Nanobody design against a DUF1330 domain-containing protein

The starting design is a 115-residue nanobody (VHH) with no reliable predicted placement on its target, a DUF1330 domain-containing protein from Pseudomonadota. Every structure and effect described here comes from a computed model of the complex, not from measurement.

Target sequence: MSAYVIVEITDKDEAAKATYAKAAMSVVESFGGIFVARGPVSVLHGAGTFERGLVIEFADREAALTWYNSPEYQALIEGRDIAFDSRFVLIG

Starting design: QLQLVESGGGLVQAGGSMRLSCAASRNITGYYMGWHRQAPGKQRELVAKILGTRTIYADSVKGRFTISRDNTKNTVYLQMNSLKVEDTAVYYCAAFYGWEPDDYWGQGTQVTVSS

Structure prediction before any mutation:
């Protein structure tokens, strides 16, 4: 039933991080997302290492996709990519 | 930098009630807030969290404690009812913002429940 967006990131630019984090949190919440986990990443197996991760819960897959593809979130992506190297994966 | 200051602790008789407050130095809208406690010689443990609209409580306090927030006052509360001697601890307010790497912690407030 629930869907999860798994985000892995490595920080790049402190000022861009602060700007993105403020705006992105607001958008996630307005589409019903809840941050349910976060912390440092340790690779148990596989390639493509990031330093820390986040898990965002949505009511279902459609809600997660609606958030990600929204004009509100898409407008933040340029700043996001300045702030972090990142990978976003949807499960659910 | 988010700063958190707890207040409202003190001495209370078992069976009594007490309300803790956590004042934040800036707007807490969007922050996930919680209360933890640490008894002498023990590990800090979660008491309650408020995650957006969802609340989570430790089993030992369910039905007795209530977390709430007032974003217009930048304040989080912990209402503690039916207090037990086992609730004696330093209570810490905590906050995190989903994309930020660090948690924020207050200095703590002592709650002592006497029998």
């Amino acid at each position: 039933m629930s869907a999860y967006v798994i985000v892995e990131i490595t920080d790049k630019d402190e000022a861009a991080k602060a700007t993105y984090a403020k705006a992105a949190m607001s958008v996630v919440e307005s589409f019903g997302g809840i941050f349910v986990a976060r912390g440092p990443v340790s690779v148990l197996h596989g390639a493509g290492t990031f330093e820390r991760g986040l898990v965002i819960e949505f009511a279902d897959r459609e809600a997660a996709l609606t958030w990600y593809n929204s004009p509100e979130y898409q407008a933040l992506i340029e700043g996001r990519d300045i702030a972090f190297d990142s990978r976003f994966v949807l499960i659910g | 930098q988010l700063q958190l200051v707890e207040s409202g602790g003190g001495l209370v008789q078992a069976g009594g009630s007490m309300r803790l407050s956590c004042a934040a130095s800036r707007n807490i809208t969007g922050y996930y807030m919680g209360w933890h406690r640490q008894a002498p010689g023990k590990q800090r443990e979660l008491v309650a969290k408020i995650l957006g609209t969802r609340t989570i409580y430790a089993d030992s306090v369910k039905g007795r404690f209530t977390i709430s927030r007032d974003n217009t006052k930048n304040t989080v509360y912990l209402q503690m009812n039916s207090l037990k001697v086992e609730d004696t601890a330093v209570y810490y307010c905590a906050a995190f913002y989903g994309w930020e790497p660090d948690d924020y912690w207050g200095q703590g407030t002592q709650v002592t429940v006497s029998s």

Numbering is sequential along each chain and follows no antibody scheme. Residues belong to the binder unless marked as the target's. Each design is built from and compared with the parent sequence, meaning the best design so far.

1. The edit p.Ile56Arg puts a long, positive side chain in place of a CDR2 isoleucine with no established contacts. It is predicted to destabilize the complex with the target and is dropped. The new pose is also uncertain, so contacts cannot explain the loss.

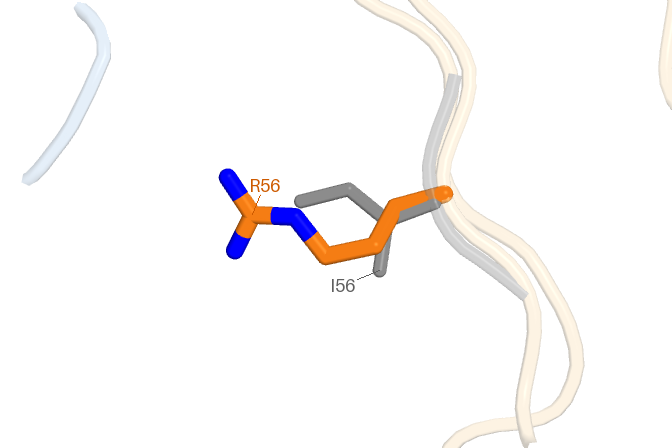
Close-up of p.Ile56Arg with the old binder laid onto the new pose, the old side chain gray and the new one orange; target residues, blue in close-ups, are too distant to be drawn. Only one of the repeated predictions is pictured each time, with dashes for its possible hydrogen bonds; the discussion ignores those that don't recur across predictions.

2. The pair p.Leu51Phe + p.Phe96Trp enlarges hydrophobic residues in CDR2 and CDR3, neither with a known partner on the target. Following these edits, the complex shows impaired predicted binding, and the parent sequence stays. No dependable pose emerges, and either larger side chain could be responsible.

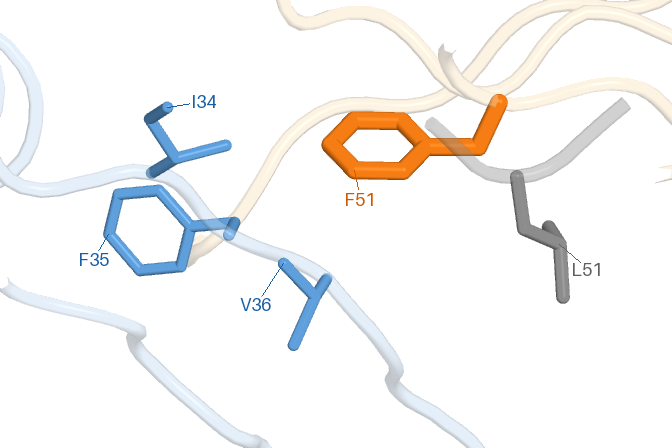
Close-up of p.Leu51Phe with target Ile34, Phe35 and Val36, the old binder laid onto the new pose.

3. In CDR1, p.Tyr32Ile exchanges a tyrosine of undetermined contacts for a branched aliphatic residue. The binder is expected to lose affinity relative to the parent sequence, so Tyr32 stays. Ile32 cannot be placed reliably, but the result suggests that hydrophobicity alone does not replace the ring and its hydroxyl.

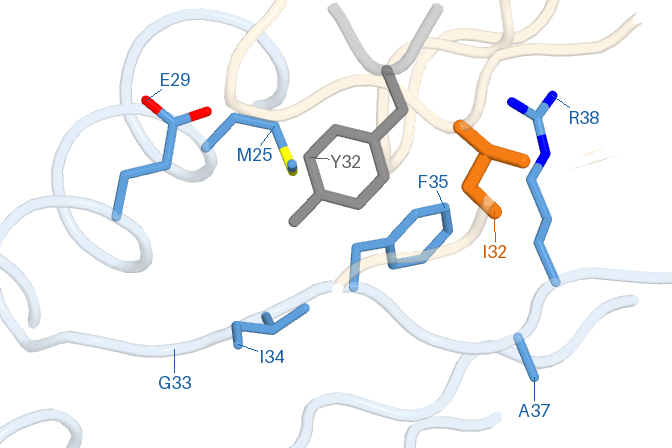
Close-up of p.Tyr32Ile with target residues including Met25, Glu29, Ile34 and Phe35.

4. The pair p.Gly30Asp + p.Trp99Phe adds an acid to CDR1 and shrinks a CDR3 ring, at positions without assigned contacts. Predicted affinity for the target is reduced, and neither edit is kept. The pose is unresolved, and the added charge cannot be separated from the lost ring surface.

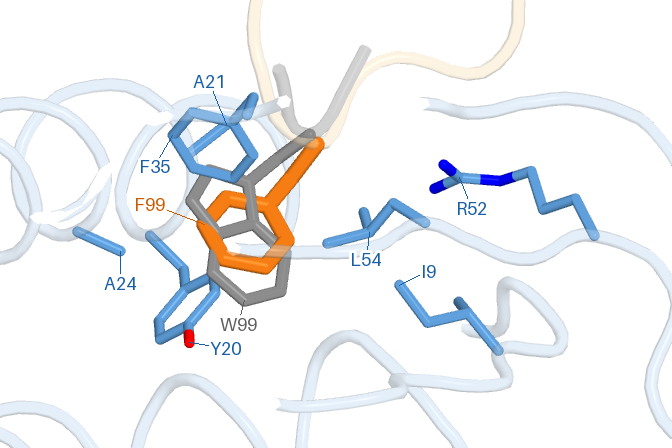
Close-up of p.Trp99Phe with target residues including Tyr20, Ala24, Phe35 and Leu54.

5. The pair p.Gly30Asp + p.Gly98Leu gives side chains to glycines in CDR1 and CDR3 whose target neighbours are unknown. In the model this destabilizes the complex, so both glycines stay. No trustworthy contacts appear. Glycine allows backbone angles that other residues resist, so either edit might strain its loop.

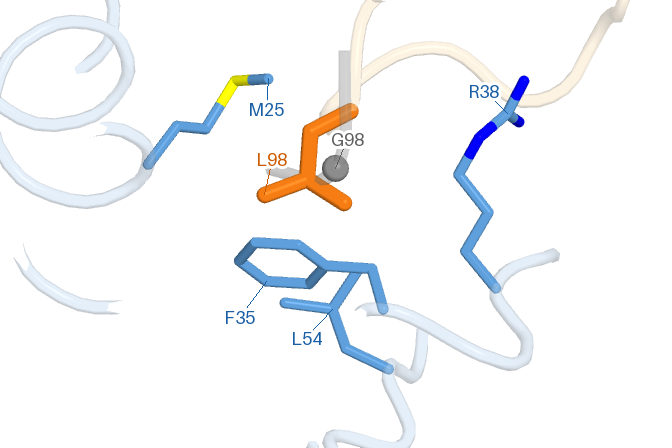
Close-up of p.Gly98Leu with target Met25, Phe35, Arg38 and Leu54.

6. The pair p.Tyr32Gln + p.Glu100Asp swaps the CDR1 ring for an amide and shortens a CDR3 acid, neither old residue having defined contacts. The modelled complex shows impaired binding, and the pair is discarded. Its placement is doubtful. A cost from losing tyrosine would agree with design 3, though Asp100 may contribute.

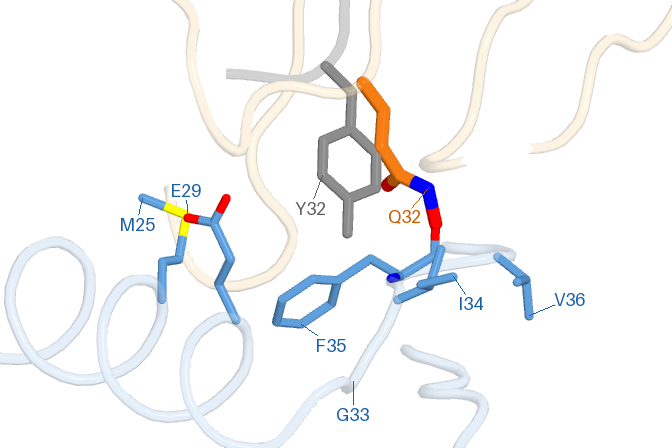
Close-up of p.Tyr32Gln with target residues including Met25, Glu29, Ile34 and Phe35.

7. The pair p.Tyr32Leu + p.Arg54Ile makes two positions of uncertain contact aliphatic, removing a positive charge from CDR2. The binder shows a computed loss in affinity relative to the parent sequence, which is retained. Without a credible pose, the loss cannot be traced to either residue.

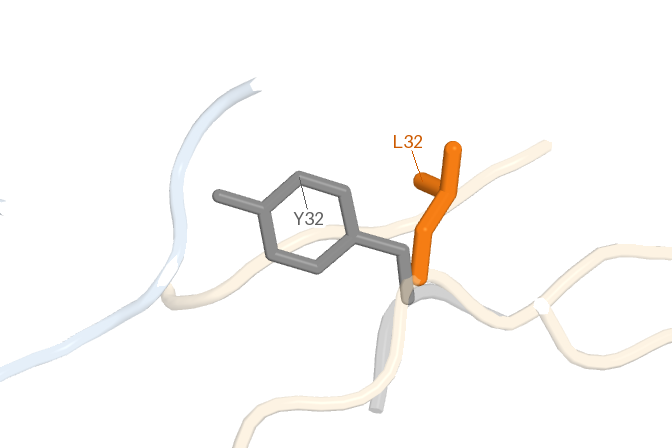
Close-up of p.Tyr32Leu, the old binder laid onto the new pose, with no target residue near enough to draw.

8. Within CDR3, p.Gly98Trp + p.Glu100Ala adds a large ring and trims an acid to a methyl group, where no target partners are established. Expected affinity is reduced, and both edits are dropped. The new contacts are unreliable. Crowding at position 98 would fit design 5, but neither design isolates it.

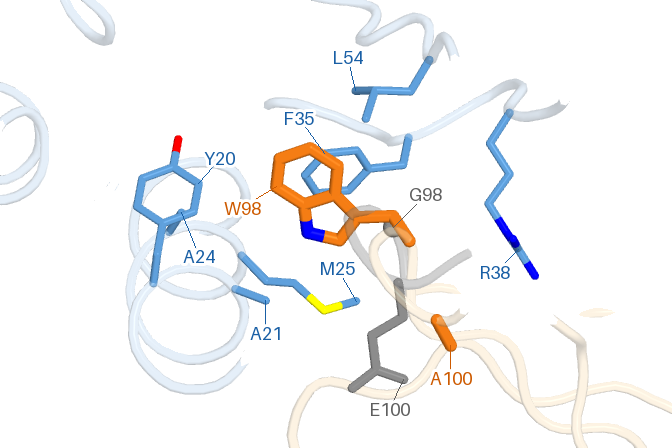
Close-up of p.Gly98Trp + p.Glu100Ala with target residues including Ala21, Met25, Phe35 and Arg38.

9. The edit p.Tyr32Lys puts a flexible, positive side chain in place of the tyrosine, whose partners are undefined. It is computed to destabilize the complex and is not kept. Lys32 has no dependable contacts. Aliphatic, polar and charged replacements have all featured in poorer designs, suggesting a preference for tyrosine itself.

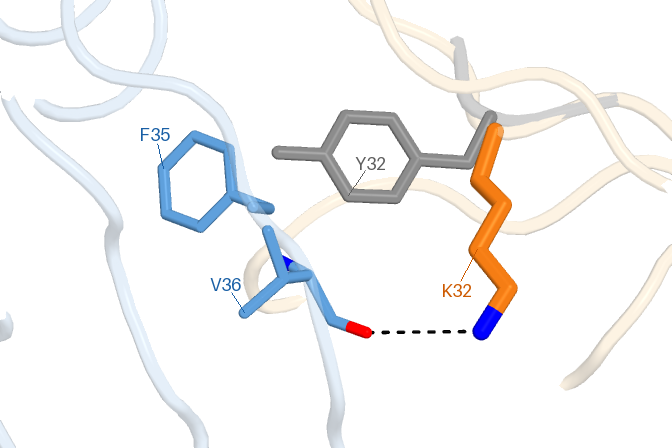
Close-up of p.Tyr32Lys with target Phe35 and Val36, the old binder laid onto the new pose.

10. The edit p.Gly98Met adds a flexible hydrophobic side chain to a glycine without known contacts. Following it, the complex shows impaired binding in the model, and Gly98 stays. The pose is unsettled, but this single edit supports the inference from designs 5 and 8 that the position needs glycine's small size or backbone freedom.

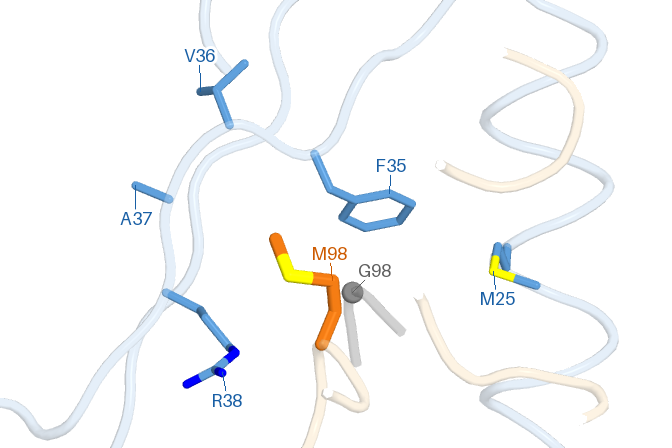
Close-up of p.Gly98Met with target Met25, Phe35, Val36, Ala37 and Arg38.

11. The pair p.Gly30Phe + p.Phe96Asp adds a ring to CDR1 and replaces one in CDR3 with an acid, both at sites of unknown contact. The binder is predicted to lose affinity relative to the parent sequence, so neither is adopted. The placement is too uncertain to supply a reason.

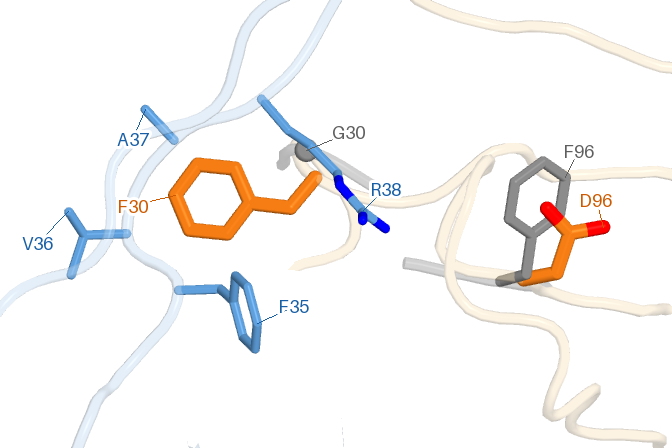
Close-up of p.Gly30Phe + p.Phe96Asp with target Phe35, Val36, Ala37 and Arg38, the old binder laid onto the new pose.

12. The edit p.Phe96Asn substitutes a small amide for a phenylalanine with no assigned partner. Computed affinity for the target is reduced, and the parent sequence stands. Asn96 cannot be located reliably against the target. Together with design 11, this suggests that small polar residues serve less well here than an aromatic ring.

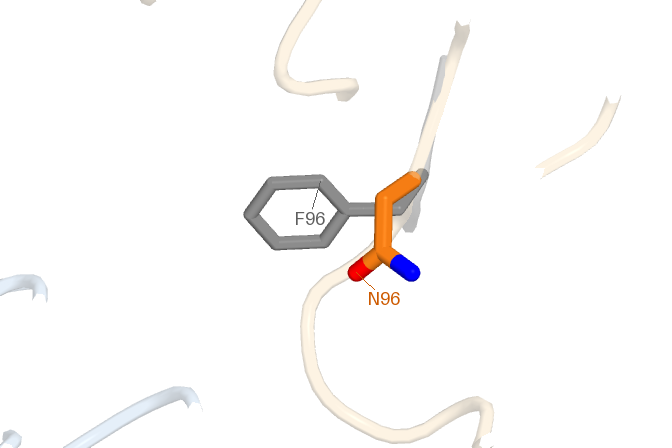
Close-up of p.Phe96Asn, the old binder laid onto the new pose, with no target residue near enough to draw.

13. The pair p.Leu51Gly + p.Glu100Asp removes a CDR2 side chain and shortens the CDR3 acid, both of undetermined contact. It is expected to destabilize the complex and is set aside. No firm pose results. Lost hydrophobic surface or a looser CDR2 could matter, but so could the shorter acid.

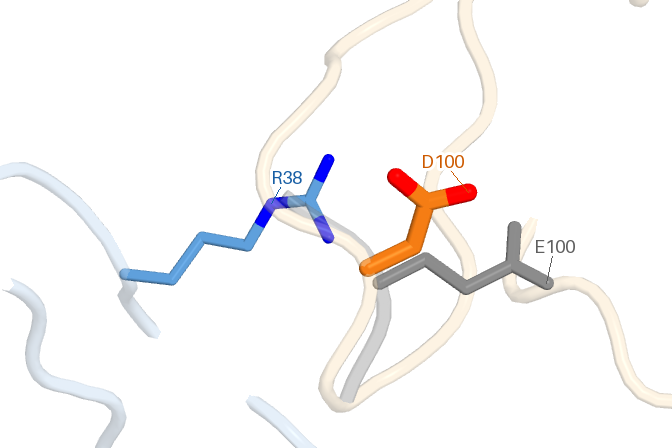
Close-up of p.Glu100Asp with target Arg38.

14. Near the end of CDR3, p.Asp103Gly removes an acid with no established partner. The complex then shows impaired predicted binding, so Asp103 stays. The new pose is not dependable. The edit may remove a useful charge or make the base of the loop too flexible.

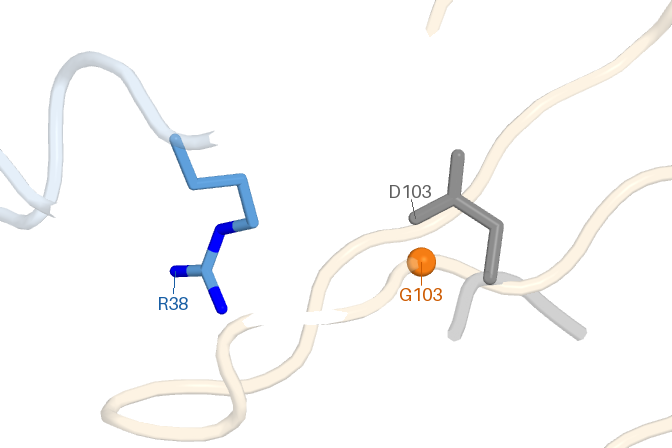
Close-up of p.Asp103Gly with target Arg38.

15. The pair p.Gly30Tyr + p.Glu100Ser brings hydroxyl-bearing side chains to two positions whose contacts are unresolved. The binder shows a modelled loss in affinity relative to the parent sequence, and both edits are dropped. No reliable contacts explain this. Each replacement of Gly30 has come with another edit, so its own effect is unknown.

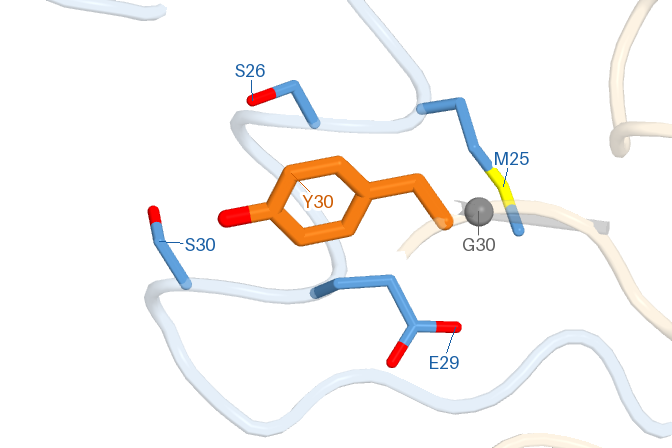
Close-up of p.Gly30Tyr with target Met25, Ser26, Glu29 and Ser30.

16. In CDR3, p.Tyr97Gly removes an aromatic side chain whose target neighbours are undefined. Predicted affinity is reduced, and the edit is not carried forward. The binder's placement is uncertain, but the loop plausibly needs a substantial side chain here, for packing or to limit its motion.

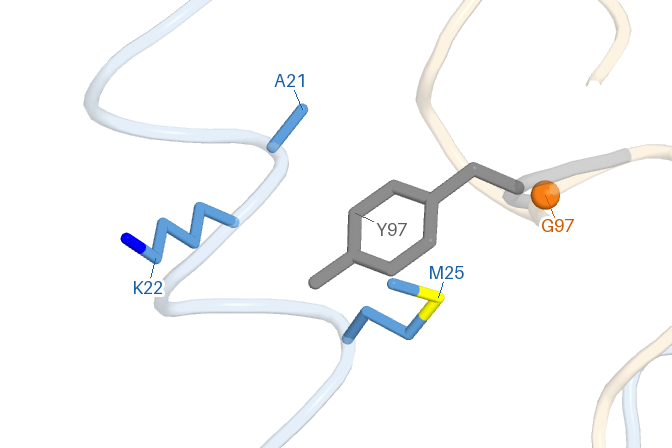
Close-up of p.Tyr97Gly with target Ala21, Lys22 and Met25.

17. In CDR3, p.Glu100Leu replaces an acid of unknown contacts with a hydrophobic residue of similar size. It is predicted to stabilize the complex greatly, and this design becomes the parent sequence. The binder now has a defined pose. Leu100 rests against Lys17 and Ala21 on a target helix, and its backbone forms a hydrogen bond with target Arg38. The alanine methyl group and the hydrocarbon stem of lysine probably offer a nonpolar patch that leucine can cover without the cost of stripping water from an acid. Aspartate keeps the charge, while alanine and serine offer little packing surface, although all three appear only alongside other edits.

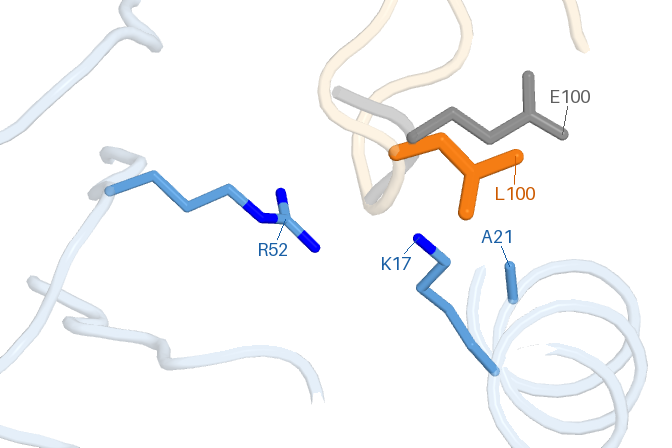
Close-up of p.Glu100Leu with target Lys17, Ala21 and Arg52.

18. The pair p.Phe96Trp + p.Tyr97Leu enlarges one CDR3 ring and makes its neighbour aliphatic. In the parent sequence, Phe96 lies against target Arg38, and Tyr97 meets target Ala21, Lys22 and Met25. Following these edits, the complex shows improved predicted binding, and both are kept. Trp96 and Leu97 touch the same target residues as their predecessors. Elsewhere, Trp99 gains contact with target Val28, while the Pro101 backbone loses a hydrogen bond to target Arg38. The broader indole may cover the arginine better, and leucine may fit the helix more closely while retaining bulk that glycine lacks. Neither edit can be credited alone. Trp96 also appears in the poorer design 2, so its value may depend on the surrounding sequence or be masked there by Phe51.

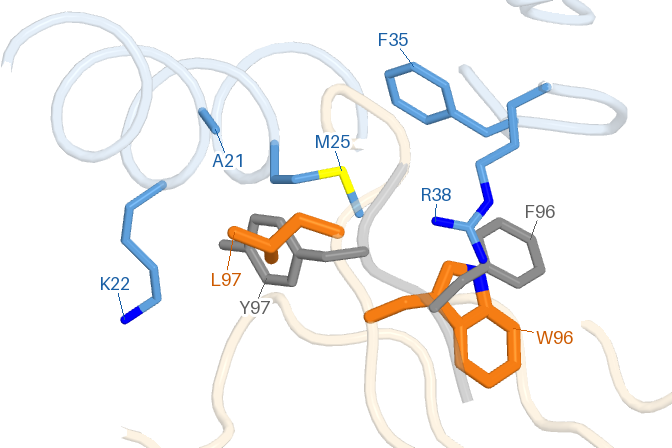
Close-up of p.Phe96Trp + p.Tyr97Leu with target Ala21, Lys22, Met25, Phe35 and Arg38.

The best design overall is design 18, which carries p.Phe96Trp + p.Tyr97Leu + p.Glu100Leu. It is predicted to bind far better than the starting design, and its interface is modelled with confidence.

Final design: QLQLVESGGGLVQAGGSMRLSCAASRNITGYYMGWHRQAPGKQRELVAKILGTRTIYADSVKGRFTISRDNTKNTVYLQMNSLKVEDTAVYYCAAWLGWLPDDYWGQGTQVTVSS

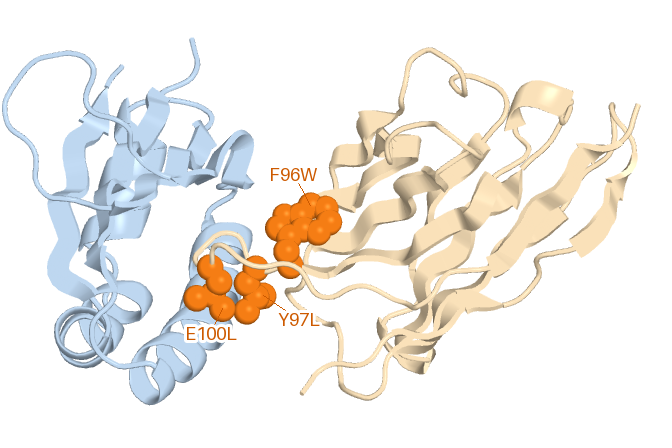
The whole final complex, with the target pale blue, the binder pale orange and the side chains changed by p.Phe96Trp + p.Tyr97Leu + p.Glu100Leu as orange spheres.

Against this target, the predictions favor a largely hydrophobic CDR3 covering a site where helices meet strands. Its centre is Trp99, which contacts the target's helical Tyr20, Ala21, Ala24, Met25, Val28 and Trp67 and the target's strand residues Phe35, Leu54, Ile56 and Phe88. Its backbone also forms a hydrogen bond with target Arg52, against which Pro101 rests. Such nonpolar surroundings appear to suit a large aromatic side chain. On either side, leucines at positions 97 and 100 cover the target helix, and leucine in place of glutamate at 100 is the one gain traced to a single edit.

Around this core, the predictions favor aromatic and charged partners. Target Arg38 is met by the ring of Trp96, the backbone of Leu100 and a salt bridge from Asp103. In CDR1, Tyr31 touches target Lys22, while Tyr32 lies against target Met25 and Phe35 and forms a hydrogen bond with the latter's backbone. In CDR2, Leu51 and Arg54 contact target Ile34, and Arg54 forms a salt bridge with target Glu57.

The predictions disfavor replacing Tyr32, adding bulk at Gly98, putting a small polar residue at 96, and cutting position 97 or 103 back to glycine. These losses come from designs with uncertain poses, so the final contacts explain them only by inference. Leu51, Arg54 and Trp99 are edited only in pairs, and the case for keeping them rests mainly on their modelled contacts. Overall, the favored binder has aromatic residues at 32, 96 and 99, leucines at 97 and 100, glycine at 98, and charges at 54 and 103, where the target offers opposite ones.